# Designing a minibinder for an immunity protein 35 domain

The target is an immunity protein 35 domain-containing protein from Catenulispora sp., possibly just one domain of it.

Target sequence: MPLETALPLDPAAPAAVLPPGAERESVLSYLRSAAQILITTAKAPDVFAAEAGDIVPMGLRSDGAWVWTDAHGYYLDRYGIVTDQAFLEHIRRREYVCAQLDTEACAAVLDQFYTAGEAI

The starting minibinder has 66 residues: MSKKLKKKIKKIIKRWRELFKGEFRSNSFEATIYLGGKAYRFSVEVEFEDDENEDILLKYLYELNQ

Predicted starting complex, target first:
């Protein structure tokens, strides 16, 4: 299956919101339990609270089929924002159970992530 | 670290940074990625010539935990 990359936040576009509740918590747990394929000290500003400084985490995570960033979890947790509906539907189809990757699978995901960026 | 591996890491970091364009303000940071069954920890410095032509200069903290 081709590797998918979750769309980043577009502050100019309408954002879907998951209300507080069981689904938001399940999606957060999914986003934050997955293997870290890139770990970084880098932070980004919160686009809705830039005065707070660089506080948004920027690591990459994957379940083997999708790659996303720790910023996706930050905006979901803080604002309920979902930036990619296809990614949310993927998580729903998995019944919120995140596949765990070993080290070799993480390397394979990075190879696919690199290749996908080259526009095939 | 070989030249081939360095080139691959630079391209991965470049694609990663593109996910945060316009919002990514750090030009100096540390990153760890997993390749070939190993974790590689390194420093990244980014040099800009303009908004569309970014150069990535990697400086290494190669295998700090070995």
């Amino acid at each position: 299956m081709p590797l998918e990359t979750a769309l980043p936040l577009d502050p100019a576009a309408p954002a879907a919101v998951l209300p507080p509740g069981a689904e938001r918590e399940s999606v957060l747990s999914y986003l934050r339990s997955a293997a870290q394929i890139l770990i970084t000290t880098a932070k980004a500003p919160d686009v809705f609270a830039a005065e707070a400084g660089d506080i948004v985490p920027m690591g990459l995570r994957s379940d083997g089929a999708w790659v996303w960033t720790d910023a996706h979890g930050y905006y979901l947790d803080r604002y309920g924002i979902v930036t990619d509906q296809a990614f949310l539907e993927h998580i729903r189809r998995r019944e919120y159970v995140c596949a765990q990757l070993d080290t070799e699978a993480c390397a394979a995901v990075l190879d696919q992530f690199y290749t996908a960026g080259e526009a095939i | 670290m070989s030249k081939k591996l360095k080139k691959k890491i630079k391209k991965i970091i470049k694609r990663w940074r593109e996910l945060f364009k316009g919002e990514f303000r750090s030009n100096s940071f540390e990153a760890t990625i997993y390749l070939g069954g190993k974790a590689y920890r390194f420093s990244v410095e980014v040099e800009f010539e303009d908004d569309e032509n970014e150069d990535i200069l990697l400086k290494y903290l190669y295998e700090l935990n070995q």

The target's site combines strands (including Leu38 and Thr69), loops (Ala42, Met58) and a helix (Leu110, Phe113, Tyr114). The binder meets it mainly through its first helix, its first strand and the loop between them. All structures and outcomes here are computed predictions about the interface, not measurements.

## Phe29Leu

Binder strand residue Phe29 rests on target Ala42. Should we expect Phe29Leu to boost binding?

No, expect little change. Leucine keeps that contact, suggesting a ring is unnecessary, though binder Glu23 loses target Val47. The starting design stays.

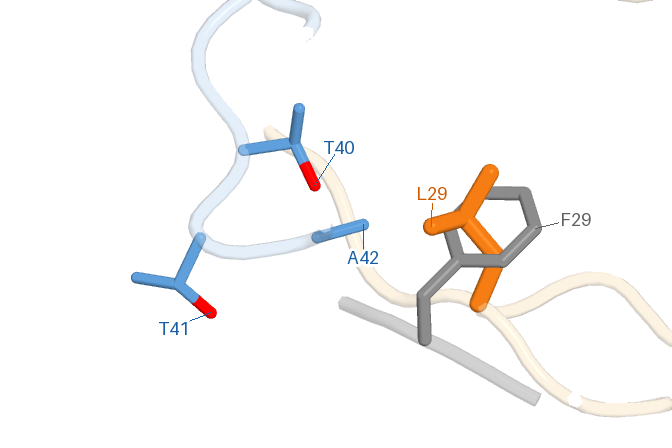
Phe29Leu near target Thr40, Thr41 and Ala42, with the old side chain gray, the new one orange and target residues blue. In every panel, a dashed line is a polar contact in that particular model; the text follows the consensus of the predictions, so the two can differ.

## Glu30Asn

In the same strand, Glu30 makes a backbone hydrogen bond to target Thr40. What is Glu30Asn likely to do to binding?

Likely nothing. The bond persists, apparently needing no negative charge, and the candidate is set aside.

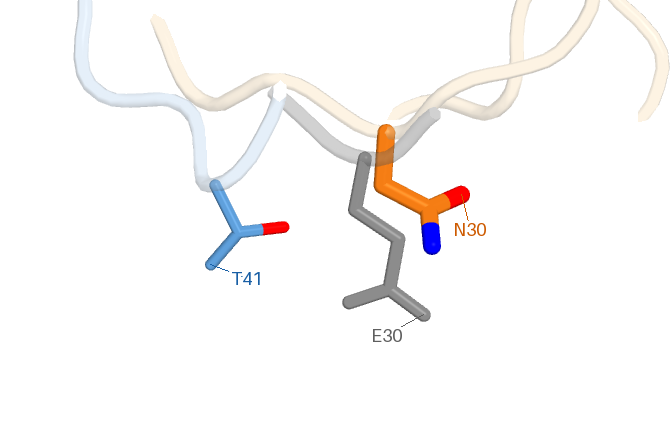
Glu30Asn near target Thr41.

## Ile12Met and Glu23Phe

The binder's helical Ile12 touches target Leu110, Phe113 and Tyr114, and loop residue Glu23 touches target Val47. Is predicted binding weaker or stronger with both substitutions?

Neither. Methionine loses Phe113, while phenylalanine adds target Leu9 and Pro11. The effects may cancel or both be small, and neither substitution is kept.

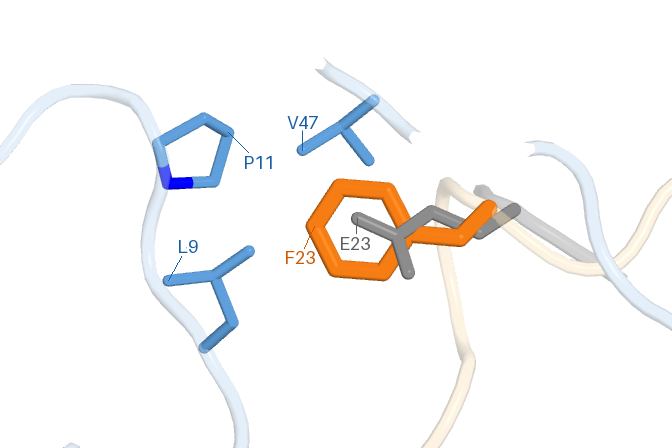
Glu23Phe with target Leu9, Pro11 and Val47.

## Glu30Ile

Binder Glu30 still has its backbone bond to target Thr40. Should we expect Glu30Ile to boost binding?

No, expect about the same. Isoleucine adds backbone bonding to target Thr41, to no evident benefit. The starting design remains.

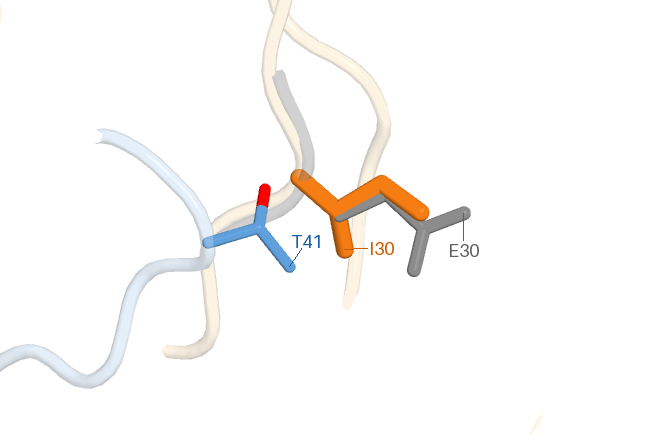
Glu30Ile near target Thr41.

## Thr32Ile

Binder strand residue Thr32 pairs backbone to backbone with target Ile39. What is Thr32Ile likely to do?

Likely enhance binding, making this the best design so far. The pairing is unchanged, so the contacts offer no explanation. A greasier side chain may suit the neighboring Ile39.

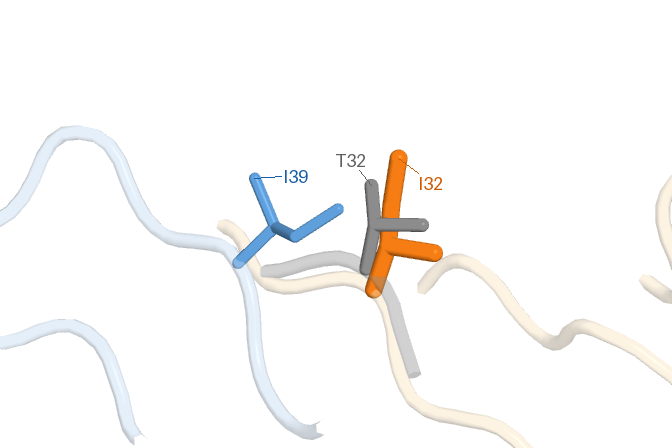
Thr32Ile beside target Ile39.

## Leu19Gly and Ala31Leu

The binder's helical Leu19 lies against target Thr5 and Thr69, and strand residue Ala31 against target Leu38. Is predicted binding weaker or stronger with this pair?

Weaker, so it is dropped. Leu31 adds target Thr40, but Gly19 only grazes target Pro8. Glycine removes packing and tends to loosen helices, a plausible but unisolated cause.

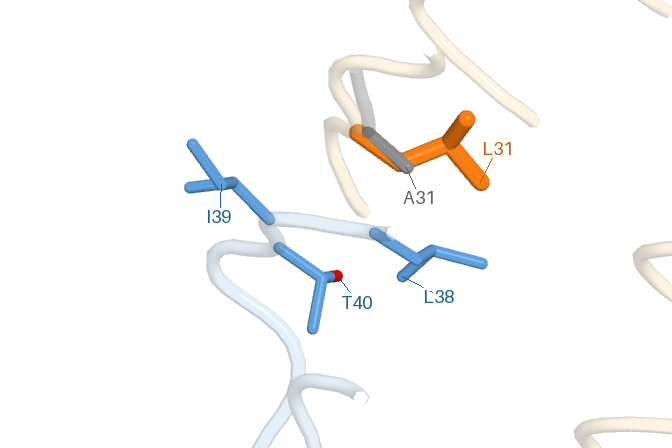
Ala31Leu with target Leu38, Ile39 and Thr40.

## Trp16Arg and Phe20Trp

In the binder's helix, Trp16 covers target Leu38, Thr40, Met58 and Leu60 and hydrogen-bonds to the Met58 backbone. Phe20 touches target Met58, Thr69 and Ala71. Should we expect this candidate to boost binding?

No, expect a decline. Arginine keeps the bond but loses packing against Leu38, Thr40 and Met58. Trp20 shifts toward target Pro8, His72 and Phe113 and bonds to the target's Ala6 backbone. Charge on a nonpolar patch may be costly, as may the larger ring. Both are discarded.

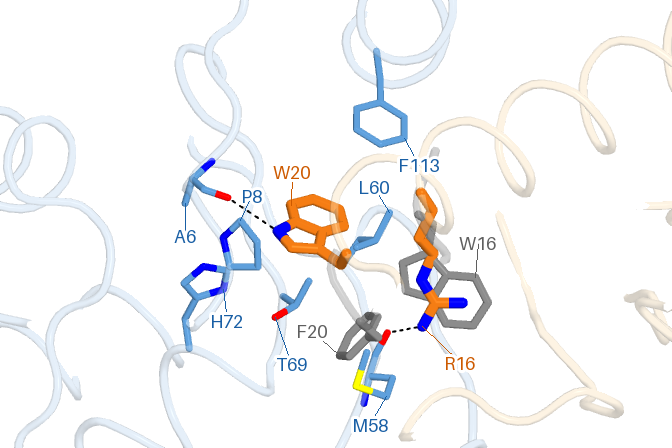
Trp16Arg and Phe20Trp among target Ala6, Pro8, Met58, Leu60, Thr69, His72 and Phe113.

## Lys11Glu and Phe20Ile

The binder's helical Lys11 leans on target Tyr114, and Phe20 on target Met58, Thr69 and Ala71. What are these substitutions likely to do to binding?

Likely nothing. Glutamate still reaches Tyr114 and isoleucine retains only Met58, hinting that the ring's other contacts are dispensable. Neither is carried forward.

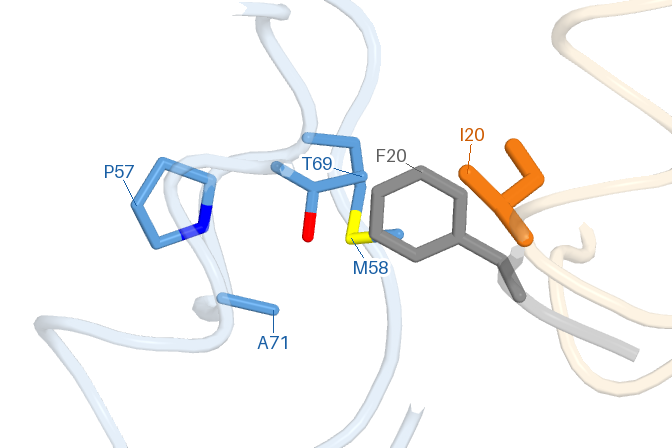
Phe20Ile near target Pro57, Met58, Thr69 and Ala71.

## Phe24Ile and Leu35Val

Binder loop residue Phe24 touches target Met58, and strand residue Leu35 touches target Leu110. Is predicted binding weaker or stronger with both replaced?

Stronger, and this becomes the best design so far. Ile24 keeps Met58, while Val35 merely brushes target Ala107. Binder Ile32 now packs against target Ile39, although other contacts vanish. Smaller side chains may let the strand settle, but neither can be credited alone.

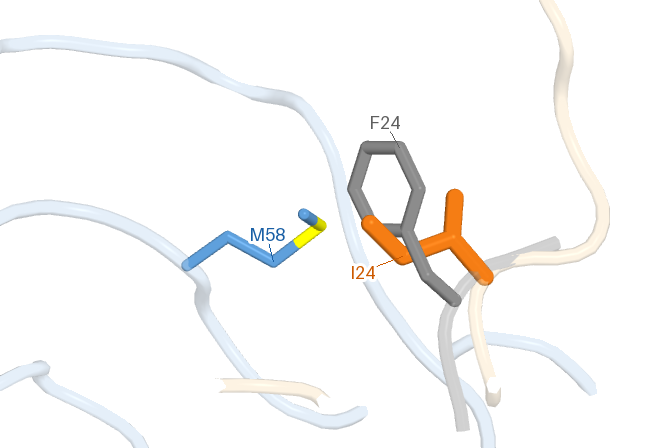
Phe24Ile beside target Met58.

## Glu30Asp and Ile33Thr

On the binder's strand, Glu30 has its backbone bond to target Thr40, and Ile33 touches target Leu38 and Leu110. Should we expect this pair to boost binding?

Yes, a boost is likely, and both are kept. Asp30 adds backbone bonding to target Thr41. Thr33 gives up Leu110, retains Leu38 and bonds to the backbone of target Ile37. Better strand pairing may explain the gain, though similar Thr41 bonding did not help Glu30Ile.

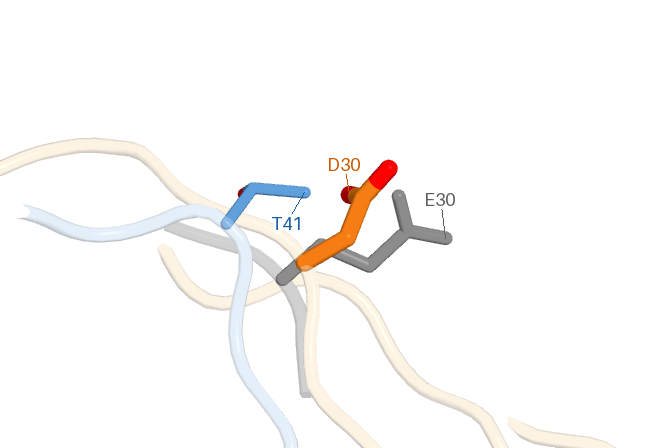
Glu30Asp near target Thr41.

## Leu19Tyr and Phe20Leu

Binder Leu19 now touches target Thr5, Thr69 and Phe113, and Phe20 touches target Met58 and Thr69. What are these substitutions likely to do?

Likely enhance binding, and both join the best design so far. Tyrosine extends the packing to target Ala6 and Leu60 and hydrogen-bonds to the backbones of target Ala6 and Val67. Its ring and hydroxyl seem suited to a greasy recess with exposed backbone. Leu20 touches only Met58, perhaps leaving it room.

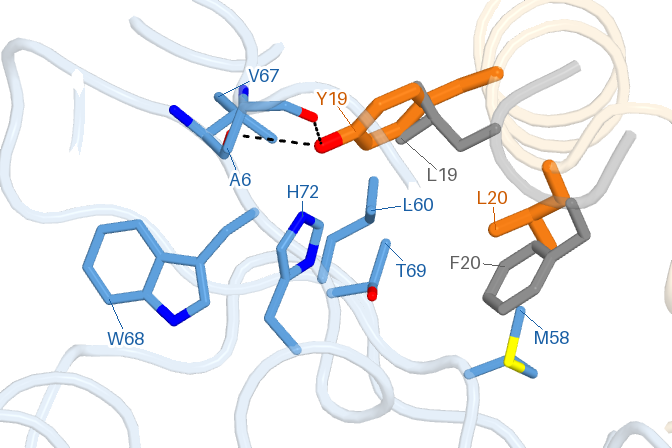
Leu19Tyr and Phe20Leu among target Ala6, Met58, Leu60, Val67, Trp68, Thr69 and His72.

## Leu20Phe and Phe29Val

Binder Leu20 rests on target Met58, and Phe29 on target Ala42. Is predicted binding weaker or stronger with this pair?

Weaker, so it is rejected. Phe20 regains target Thr69, but Val29 loses Ala42, and binder Asp30 loses backbone pairing with target Thr41. Valine may be too short, or Phe20 may crowd binder Tyr19.

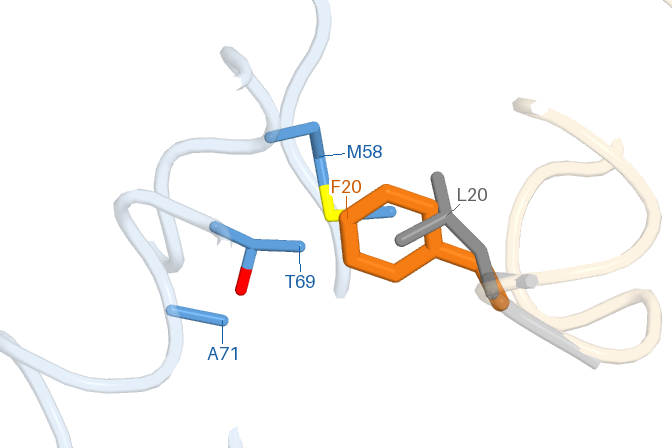
Leu20Phe with target Met58, Thr69 and Ala71.

## Tyr19Leu and Gly37Tyr

Binder Tyr19 fills its recess and bonds to target Ala6 and Val67, while loop residue Gly37 skims target Thr103, Glu104 and Ala107. Should we expect this candidate to boost binding?

No, expect a decline. Leucine forfeits those bonds and the Ala6 and Leu60 packing, and Tyr37 only grazes Thr103. This fits an important role for Tyr19, though replacing a flexible glycine could also hurt. Neither is kept.

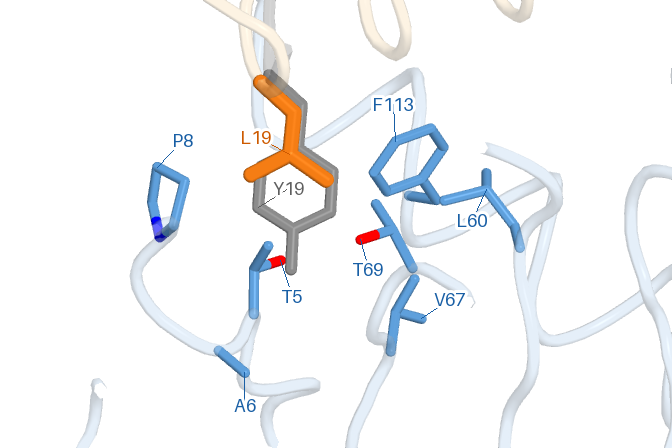
Tyr19Leu among target Thr5, Ala6, Pro8, Leu60, Val67, Thr69 and Phe113.

## Ile12Leu and Phe29Leu

Binder Ile12 sits against target Leu110 and Tyr114, and Phe29 against target Ala42. What is this pair likely to do?

Likely diminish binding sharply, so it is dropped. Leu12 trades Tyr114 for target Leu38 and Phe113. Leu29 scarcely reaches Ala42, and binder Trp16 and Ile24 lose it too. Phe29Leu alone was neutral earlier, which casts suspicion on Leu12's shape, but the surrounding design has since changed.

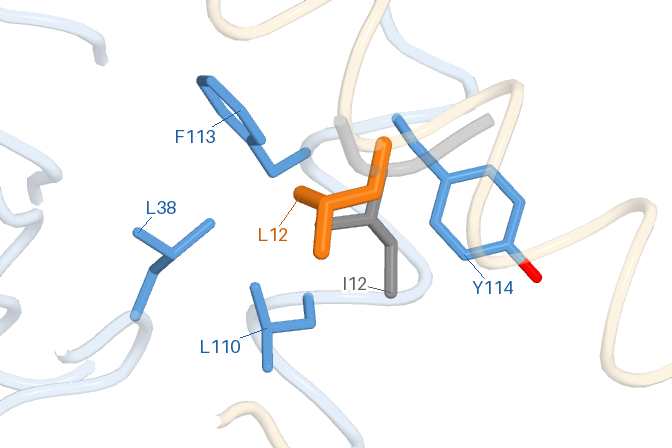
Ile12Leu with target Leu38, Leu110, Phe113 and Tyr114.

## Lys11Ala and Ala39Asp

Binder Lys11 touches target Tyr114 and now forms a salt bridge with target Glu118. Ala39, in the binder's second strand, skims target Thr103. Is predicted binding weaker or stronger with both substitutions?

Much weaker, and both are discarded. Alanine keeps Tyr114 but loses the bridge, while Asp39 still only skims Thr103. Since an earlier candidate tolerated glutamate at 11, the aspartate may contribute, being poorly suited to strands and near target Glu104.

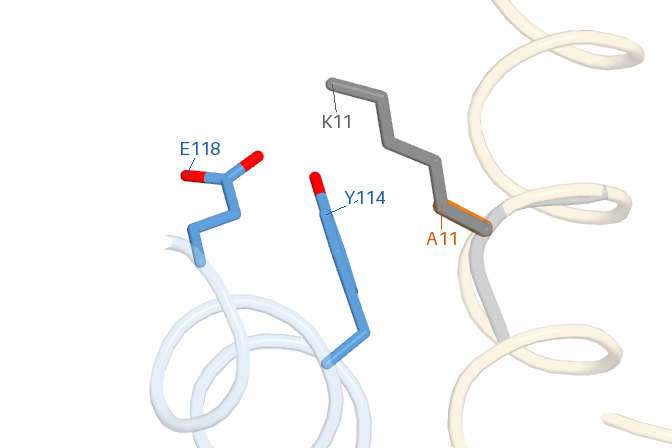
Lys11Ala with target Tyr114 and Glu118.

## Arg15Ser and Glu23Gln

The binder's helical Arg15 touches target Phe113 and Tyr114 and bonds to the Phe113 backbone. Binder Glu23 has only glancing contacts, including target Met58. Should we expect this pair to boost binding?

No, expect little change. Serine keeps the packing without the bond, and glutamine settles against Met58. The bond seems dispensable, unless glutamine compensates. The best design so far stands.

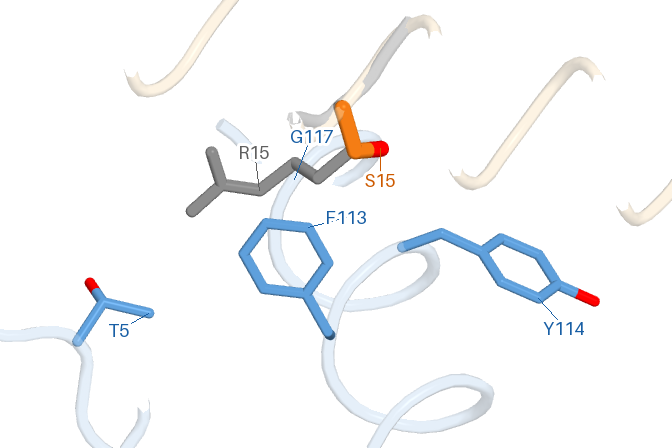
Arg15Ser near target Thr5, Phe113, Tyr114 and Gly117.

## Trp16Glu

Binder Trp16 spans target Leu38, Thr40, Ala42, Met58 and Leu60 and bonds to the Met58 backbone. What is Trp16Glu likely to do?

Likely diminish binding severely, and it is rejected. The candidate cannot be placed reliably on the target, so its contacts are unknown. Glutamate presumably leaves this nonpolar patch unfilled and brings an unpartnered charge.

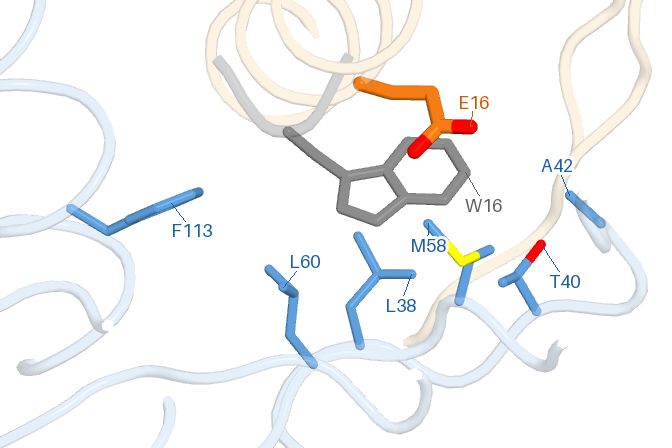
Trp16Glu, laid onto the earlier design's pose, with target Leu38, Thr40, Ala42, Met58, Leu60 and Phe113.

## What this target wants

The overall best design carries Leu19Tyr, Phe20Leu, Phe24Ile, Glu30Asp, Thr32Ile, Ile33Thr and Leu35Val. Its interface is confidently modelled, and its predicted binding is far better than at the start.

Final sequence: MSKKLKKKIKKIIKRWREYLKGEIRSNSFDAITYVGGKAYRFSVEVEFEDDENEDILLKYLYELNQ

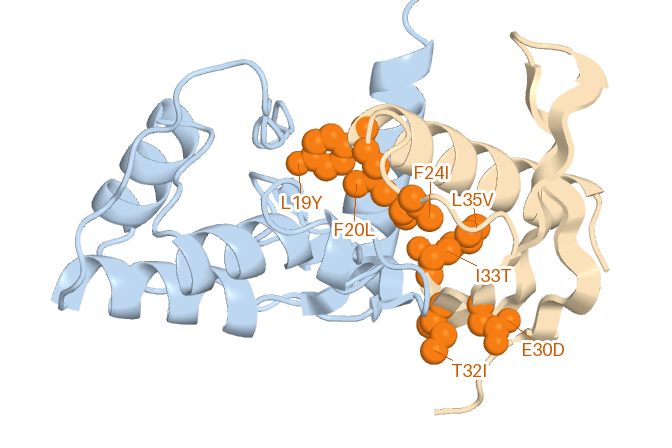
The final complex, with the target pale blue, the binder pale orange and side chains that differ from the start as orange spheres.

On the binder's helix, the predictions favor tryptophan at 16 over target Leu38, Met58 and Leu60, and tyrosine at 19 reaching the target's Ala6 and Val67 backbones. Medium-sized aliphatic residues at 20 and 24 suffice against target Met58. Ile12 against target Leu110 and Tyr114, and Lys11 beside target Glu118, are worth retaining.

On the binder's strand, they favor backbone pairing along target Ile37 to Thr41, with isoleucine at 32, the Asp30 and Thr33 combination, and Phe29 on target Ala42. Binder positions 15, 23 and 30 appear tolerant.

The predictions most clearly disfavor charge at binder position 16. Gly19, Leu12, Val29, Tyr37, Ala11 and Asp39 in the binder also warrant caution, though each was tested only alongside another substitution.